# Fitting an antibody to a bacterial HotDog domain

When a site mixes greasy side chains, charges and exposed backbone, a binder has to cover the nonpolar surface while compensating polar groups for the water they lose. An antibody Fv faced that problem on a bacterial HotDog ACOT-type domain-containing protein.

Target: MELISTKICKTSDIGVNDNLFGGTMLSWMDEAGGTYAAIKCCTPNMITLKIDEVVFQRPVKVKEHIKIYGKILSIGKSSIKLKIEAYRLNFNEHGQEDLVCSTQMLFVRINENGRATPIEEMVRVNLVKNL

Starting antibody: VH: QVQLQQWGAGLLKPSETLSLTCAVYGGAVSEMELSWIRQPPGKGLEWIGEIFMGGSTNYNPSLKSRVTMSVDTSKNQFSLKVSSVTAADTAVYFCARWVLGEGFNGVWGKGTTVTVSS VL: QSVLTQPPSASGTPGQRVSISCSGSSSNIGGHLVWWYQQLPGTAPKLLIFSLDQRPSGVPDRFSGSKSGTSASLAISGLRSEDEADYYCAAWDDSLNMHVFGTGTKVTVL

Structure prediction before any mutation:
Amino acid sequence: MELISTKICKTSDIGVNDNLFGGTMLSWMDEAGGTYAAIKCCTPNMITLKIDEVVFQRPVKVKEHIKIYGKILSIGKSSIKLKIEAYRLNFNEHGQEDLVCSTQMLFVRINENGRATPIEEMVRVNLVKNL
Amino acid sequence: QVQLQQWGAGLLKPSETLSLTCAVYGGAVSEMELSWIRQPPGKGLEWIGEIFMGGSTNYNPSLKSRVTMSVDTSKNQFSLKVSSVTAADTAVYFCARWVLGEGFNGVWGKGTTVTVSS
Amino acid sequence: QSVLTQPPSASGTPGQRVSISCSGSSSNIGGHLVWWYQQLPGTAPKLLIFSLDQRPSGVPDRFSGSKSGTSASLAISGLRSEDEADYYCAAWDDSLNMHVFGTGTKVTVL
């Protein structure tokens, strides 16, 4: 798992129960996953096709810090599947990390017409070799 | 592991439409890149085409005018239609999935024999 | 449509090394990776080598792939009776914008 993004829970991020709004966490994870997919596939033209089941394990409070991690699960001809996990930092526990949210996301390369197009062949080879 | 089961009409008359179905188990068809390949009796393999996630397709240029591939996500199935068949379309037809990764390799269906009478 | 040419047959005795050539062009093997499939009689093809020289889980290391220029080769070392099958190379072809298969090689174990 690679560290792909960090966030701070702000007062503007809070939902109706004094916890980080689940939609905001999902947005952070999607952005992090999308950037990671683009970097790994060597193209900015990656879109989110599918987000799998999302389970929120723990609440997040104002001023808590979030680390988002990513891992490549598989490489398709036009696609990349990622594991994405978000952890909250516990500064009282020497930076111990607690799982907050986990999902899998599927990203697809698109052409200028918005249709799926193959990831470059050598990029796919290098990604598979490094799994 | 993903498994593919395929079926369809085995005997056709010239000018009819070939219709084959490939059911996907152990994964969602909407998350896969899938293809059809055929093998005439006693001959080699011929690629027919592929369908990408989101429904875009790429077909063998020599067959493109007669071929349609589609996905039915509600049934988790992938389909091939070949219109205006002739004896030259007699073959075993395979569906196949292309993916590489941890614990995943390309998989093929068992094949469906299609015979076009003269 | 086959643009990749293989010898129609190859043979050896148990324990020998057999090599299968696959001849293509700059539009396919010359610019793209090579795949190899094994087809036992009456069965679907099975992926044997992917991305030129990679073996799927469960494929013995006595199978190896390579390429030079516009030609590729599959080698079977330590030939066994269970290796008797048809073997196909495959690659993407830029000119045709499609995946192409070789003509196939029947390996016989004597």

The structures and binding outcomes were all computational estimates, and none was measured. H: and L: mark the antibody's heavy and light chains, while target residues have no prefix. Numbering runs sequentially along each chain.

## The heavy chain at the loop and strands

The first variant, with aspartate in place of H:Glu33 and phenylalanine in place of H:Gly54, came out far ahead of the start in the prediction. The shorter acid kept the hydrogen bonds to the target loop at Lys77 and Ser78. The new ring covered Ile47, Leu49 and Ala116, where glycine had made no steady contact. Burying that surface plausibly helped, though the replacements were not tested separately. Both were carried forward.

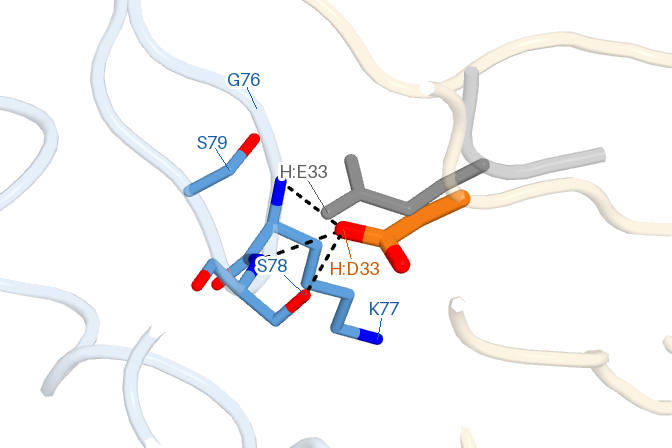
Aspartate in place of H:Glu33 near Lys77 and Ser78, with the old side chain gray, the new one orange and the target blue. Each close-up shows one of several predicted models, with close polar atoms joined by dashes; the description keeps to bonds found in a majority of the models.

Tyrosine in place of H:Phe54 was predicted to bind far more weakly than the best design so far. The antibody shifted, the ring left Ile47 and Ala116 for Ser79, Leu106 and Val108, and H:Glu31 lost its salt bridge to Lys50. The nonpolar patch probably accommodated the added hydroxyl poorly.

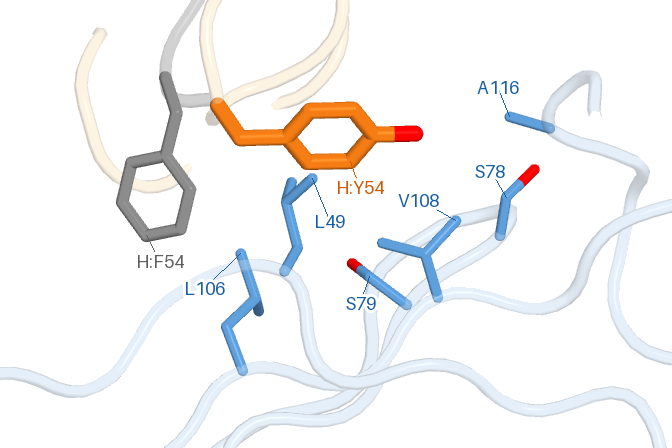
Tyrosine in place of H:Phe54 near Leu49 and Val108, with the old binder overlaid.

Combining tyrosine in place of H:Met53 with methionine in place of L:Gln54 had a strongly negative predicted effect. Tyrosine traded packing on Ser79 and Val108 for a hydrogen bond to Ser79 and contact with Leu106, while L:Met54 let go of Lys129. Again the pose shifted and the Lys50 salt bridge broke.

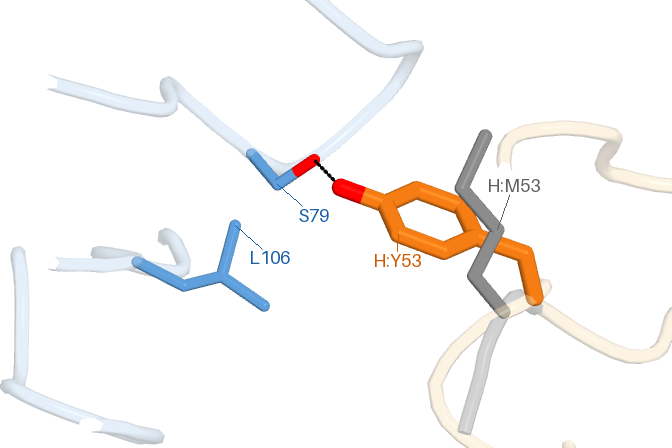
Tyrosine in place of H:Met53 near Ser79 and Leu106, with the old binder overlaid.

## The light chain at the helix

Isoleucine in place of L:Leu33 was predicted to improve binding and was kept. Both isomers lay against Glu121, Met122 and Val125, with a backbone hydrogen bond to Glu121. Branching nearer the backbone may have adjusted the wider fit: L:Gln54 gained a hydrogen bond to the Val125 backbone, and H:Phe54 reached Arg115.

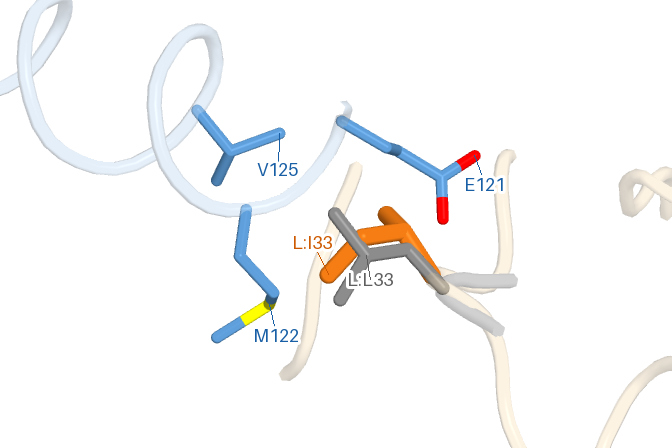
Isoleucine in place of L:Leu33 beside Glu121, Met122 and Val125.

With aspartate in place of H:Glu31 and leucine in place of L:Ile33, the prediction fell far behind, and the antibody could not be placed reliably. Leucine had been tolerated before, so suspicion fell on the shorter acid, which may have struggled to reach Lys50.

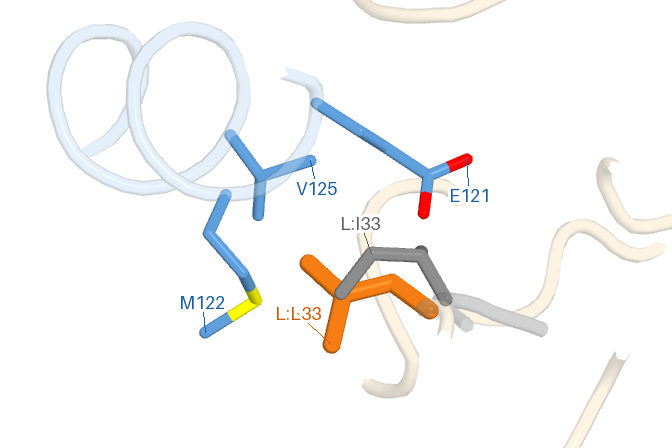
Leucine in place of L:Ile33 near Glu121 and Val125, overlaid on the earlier pose.

## Around Leu49 and Lys50

Tyrosine in place of H:Phe54, now with threonine in place of L:Ser51, was predicted to bind much worse. The ring again moved toward Leu106 and Val108, threonine lost serine's faint contact with Val125, and H:Glu102 lost a backbone hydrogen bond to Leu73.

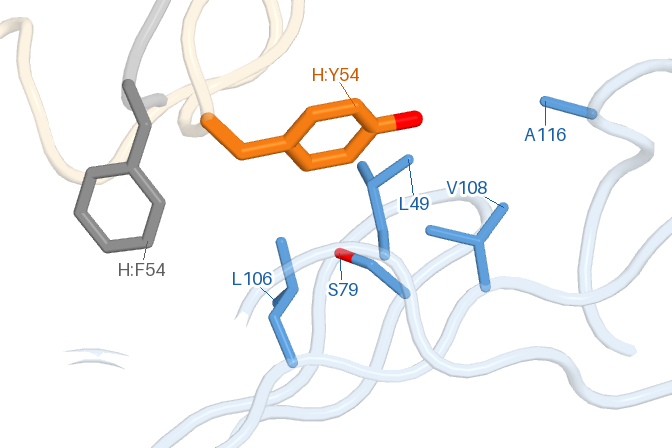
Tyrosine in place of H:Phe54 near Leu106 and Val108, with the old binder overlaid.

Arginine in place of H:Phe54 was predicted to impair binding severely. No dependable pose emerged, but a charge would probably sit badly against Ile47 and Leu49, especially beside the positive Arg115.

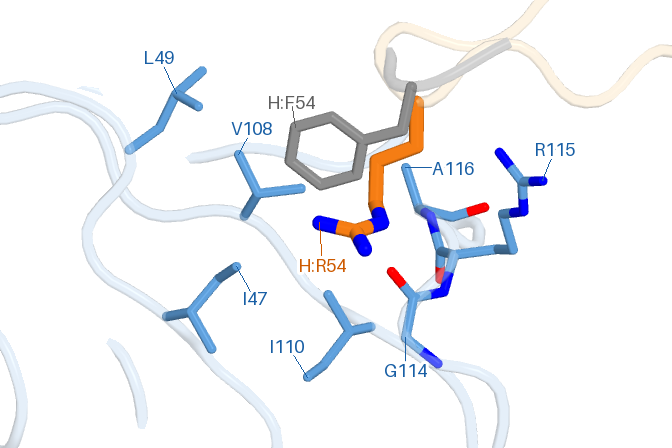
Arginine in place of H:Phe54 near Ile47 and Arg115, overlaid on the earlier pose.

The predicted effect of tryptophan in place of H:Glu31 and tyrosine in place of L:Trp92 was strongly negative. The pair removed the acid that engaged Lys50 and shrank a ring that had grazed Lys77 and Glu121. Without a trustworthy structure, the cause stayed unresolved.

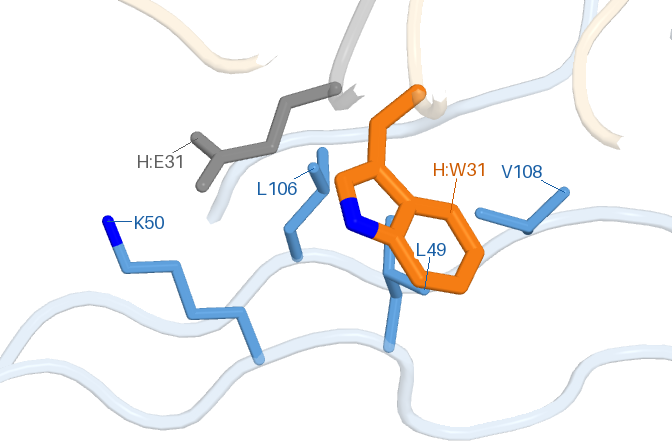
Tryptophan in place of H:Glu31 near Lys50 and Leu106, overlaid on the earlier pose.

A variant with methionine in place of H:Glu31 and leucine in place of H:Phe54 came out behind in the prediction. Methionine kept the packing against Lys50 and Leu106 and added Leu49, but could not form a salt bridge. Leucine only brushed the patch that phenylalanine had covered. Either loss could have mattered.

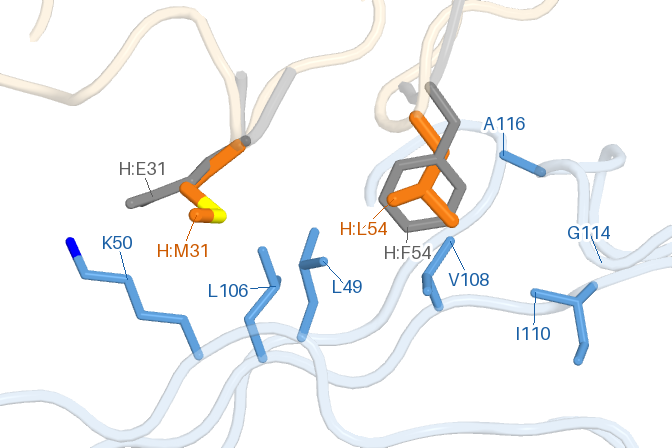
Methionine in place of H:Glu31 and leucine in place of H:Phe54, near Leu49, Lys50 and Ala116.

## The heavy chain's second and third loops

Leucine in place of H:Val99 and asparagine in place of H:Leu100 were together predicted to weaken binding. Leucine lost valine's light contact with Ser74, Ile75 and Gly76. Asparagine lay against Arg124, giving up both the packing on Val128 and a backbone hydrogen bond to Ile75. The backbone bond to Leu73 vanished too, suggesting that these side chains helped position the loop's main chain.

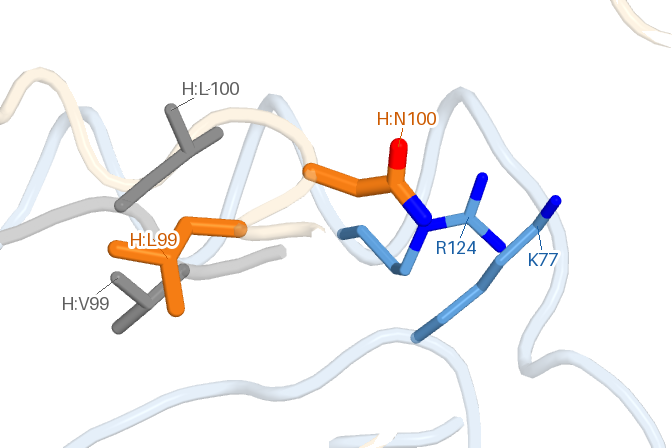
Leucine in place of H:Val99 and asparagine in place of H:Leu100, with Lys77, Arg124 and the old binder overlaid.

Glutamine in place of H:Phe54 was predicted to bind worse. Its amide formed a hydrogen bond to the Ala116 backbone, apparently too little to repay the ring's lost packing on Ile47, Leu49, Arg115 and Ala116.

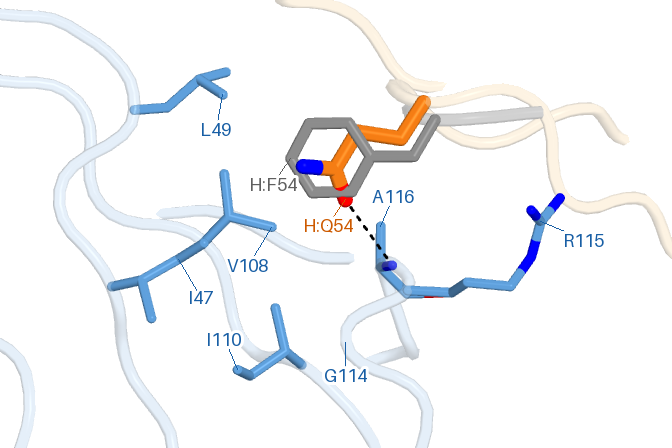
Glutamine in place of H:Phe54 near Ile47, Leu49 and Ala116.

With tyrosine in place of H:Trp98, predicted binding was far weaker. Tryptophan had rested against Gly76, Lys77 and Arg124, spanning loop and helix. The smaller ring may have been unable to do so, although the pose was too uncertain to tell.

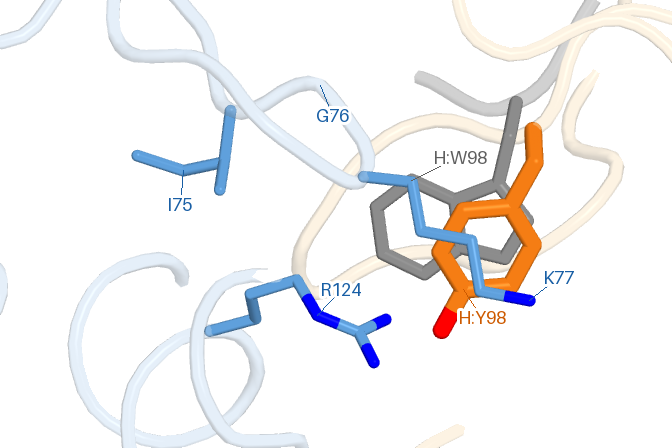
Tyrosine in place of H:Trp98 near Lys77 and Arg124, overlaid on the earlier pose.

## Facing Glu121 and Val125

Threonine in place of H:Asp33 plus tryptophan in place of L:Ile33 came out far behind in the prediction, with no reliable complex. Threonine may have lost the acid's hydrogen bonds to Lys77 and Ser78, or tryptophan may have crowded the helix.

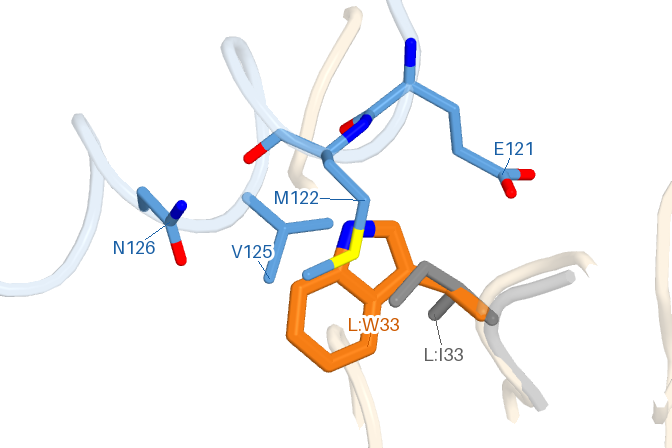
Tryptophan in place of L:Ile33 near Met122 and Val125, overlaid on the earlier pose.

Pairing isoleucine in place of H:Phe54 with tyrosine in place of L:Ile33 was predicted to impair binding greatly. Both the Leu49 patch and the helix faced differently shaped side chains, but no settled pose showed which mattered.

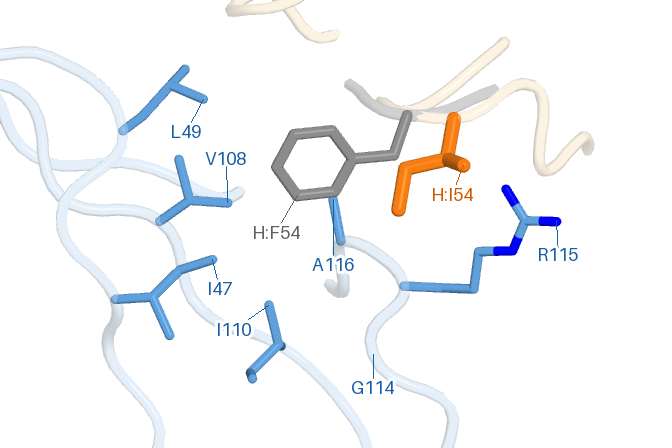
Isoleucine in place of H:Phe54 near Ile47 and Leu49, overlaid on the earlier pose.

## From the strands to Leu131

Leucine in place of H:Phe54 with proline in place of H:Glu102 was predicted to bind more tightly, and both replacements were kept. Leucine again only skimmed its patch, while H:Met53 gained contact with Leu106. Proline, which lacks a backbone NH, gave up the hydrogen bond to Leu73 and rested against Leu131. That packing or a stiffer loop may have helped, but proline was never tested alone.

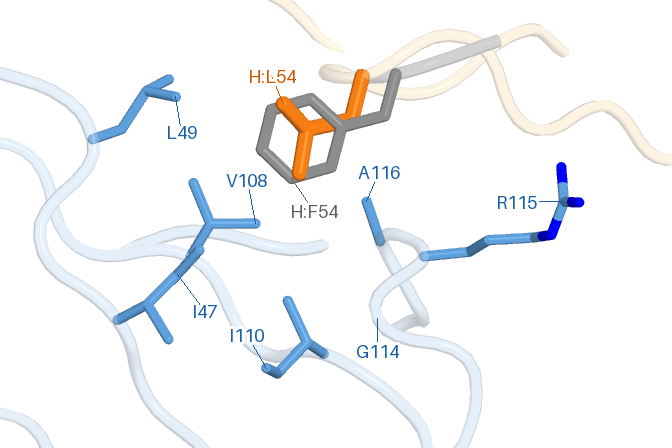
Leucine in place of H:Phe54 near Ile47, Leu49 and Ala116.

The predicted effect was negative for alanine in place of H:Met53 with glutamine in place of H:Pro102. Alanine scarcely reached the surface where methionine had covered Leu49, Ser79 and Leu106, and glutamine only grazed Leu131. Thinner nonpolar packing was the likely cost.

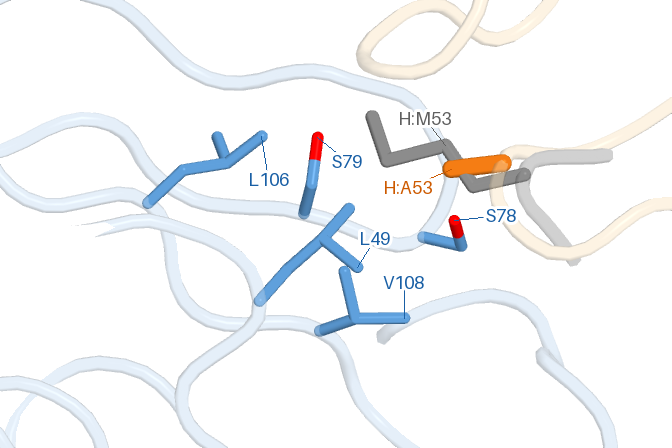
Alanine in place of H:Met53 near Leu49, Ser79 and Leu106.

## What the site asked of a binder

The best design overall carried H:Asp33, H:Leu54, H:Pro102 and L:Ile33. It was predicted to bind far better than the start, with a confidently modelled interface.

Final antibody: VH: QVQLQQWGAGLLKPSETLSLTCAVYGGAVSEMDLSWIRQPPGKGLEWIGEIFMLGSTNYNPSLKSRVTMSVDTSKNQFSLKVSSVTAADTAVYFCARWVLGPGFNGVWGKGTTVTVSS VL: QSVLTQPPSASGTPGQRVSISCSGSSSNIGGHIVWWYQQLPGTAPKLLIFSLDQRPSGVPDRFSGSKSGTSASLAISGLRSEDEADYYCAAWDDSLNMHVFGTGTKVTVL

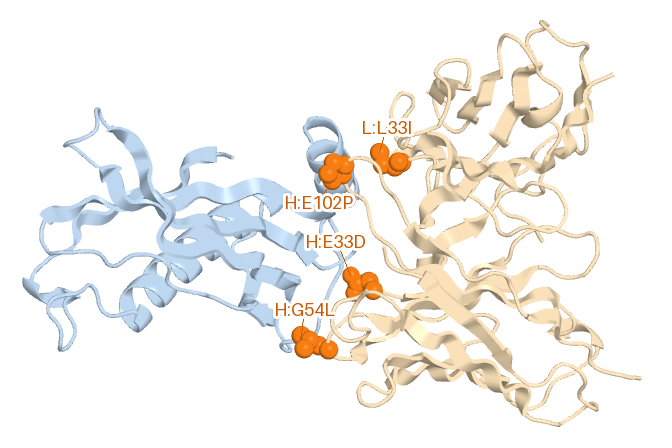
The final complex, with the target pale blue, the binder pale orange and side chains that differ from the start as orange spheres.

At the polar parts of the site, the predictions favored designs with acids: H:Glu31 paired with Lys50, H:Asp33 hydrogen-bonded to the loop at Lys77 and Ser78, and the unvaried H:Glu50 paired with Lys77. Around them they favored nonpolar packing, with flexible H:Met53 on the strands, broad H:Trp98 between loop and helix, and compact L:Ile33 on the helix. H:Leu100 covered Val128 while bonding to the Ile75 backbone, and H:Pro102 met Leu131.

At H:54 they favored phenylalanine, or leucine alongside H:Pro102, and argued against tyrosine, glutamine and arginine. They also discouraged shrinking H:Trp98 to tyrosine. Paired replacements gave less certain warnings against changing H:Glu31, H:Met53 or H:Leu100, removing the acid at H:33, or putting a large aromatic at L:33.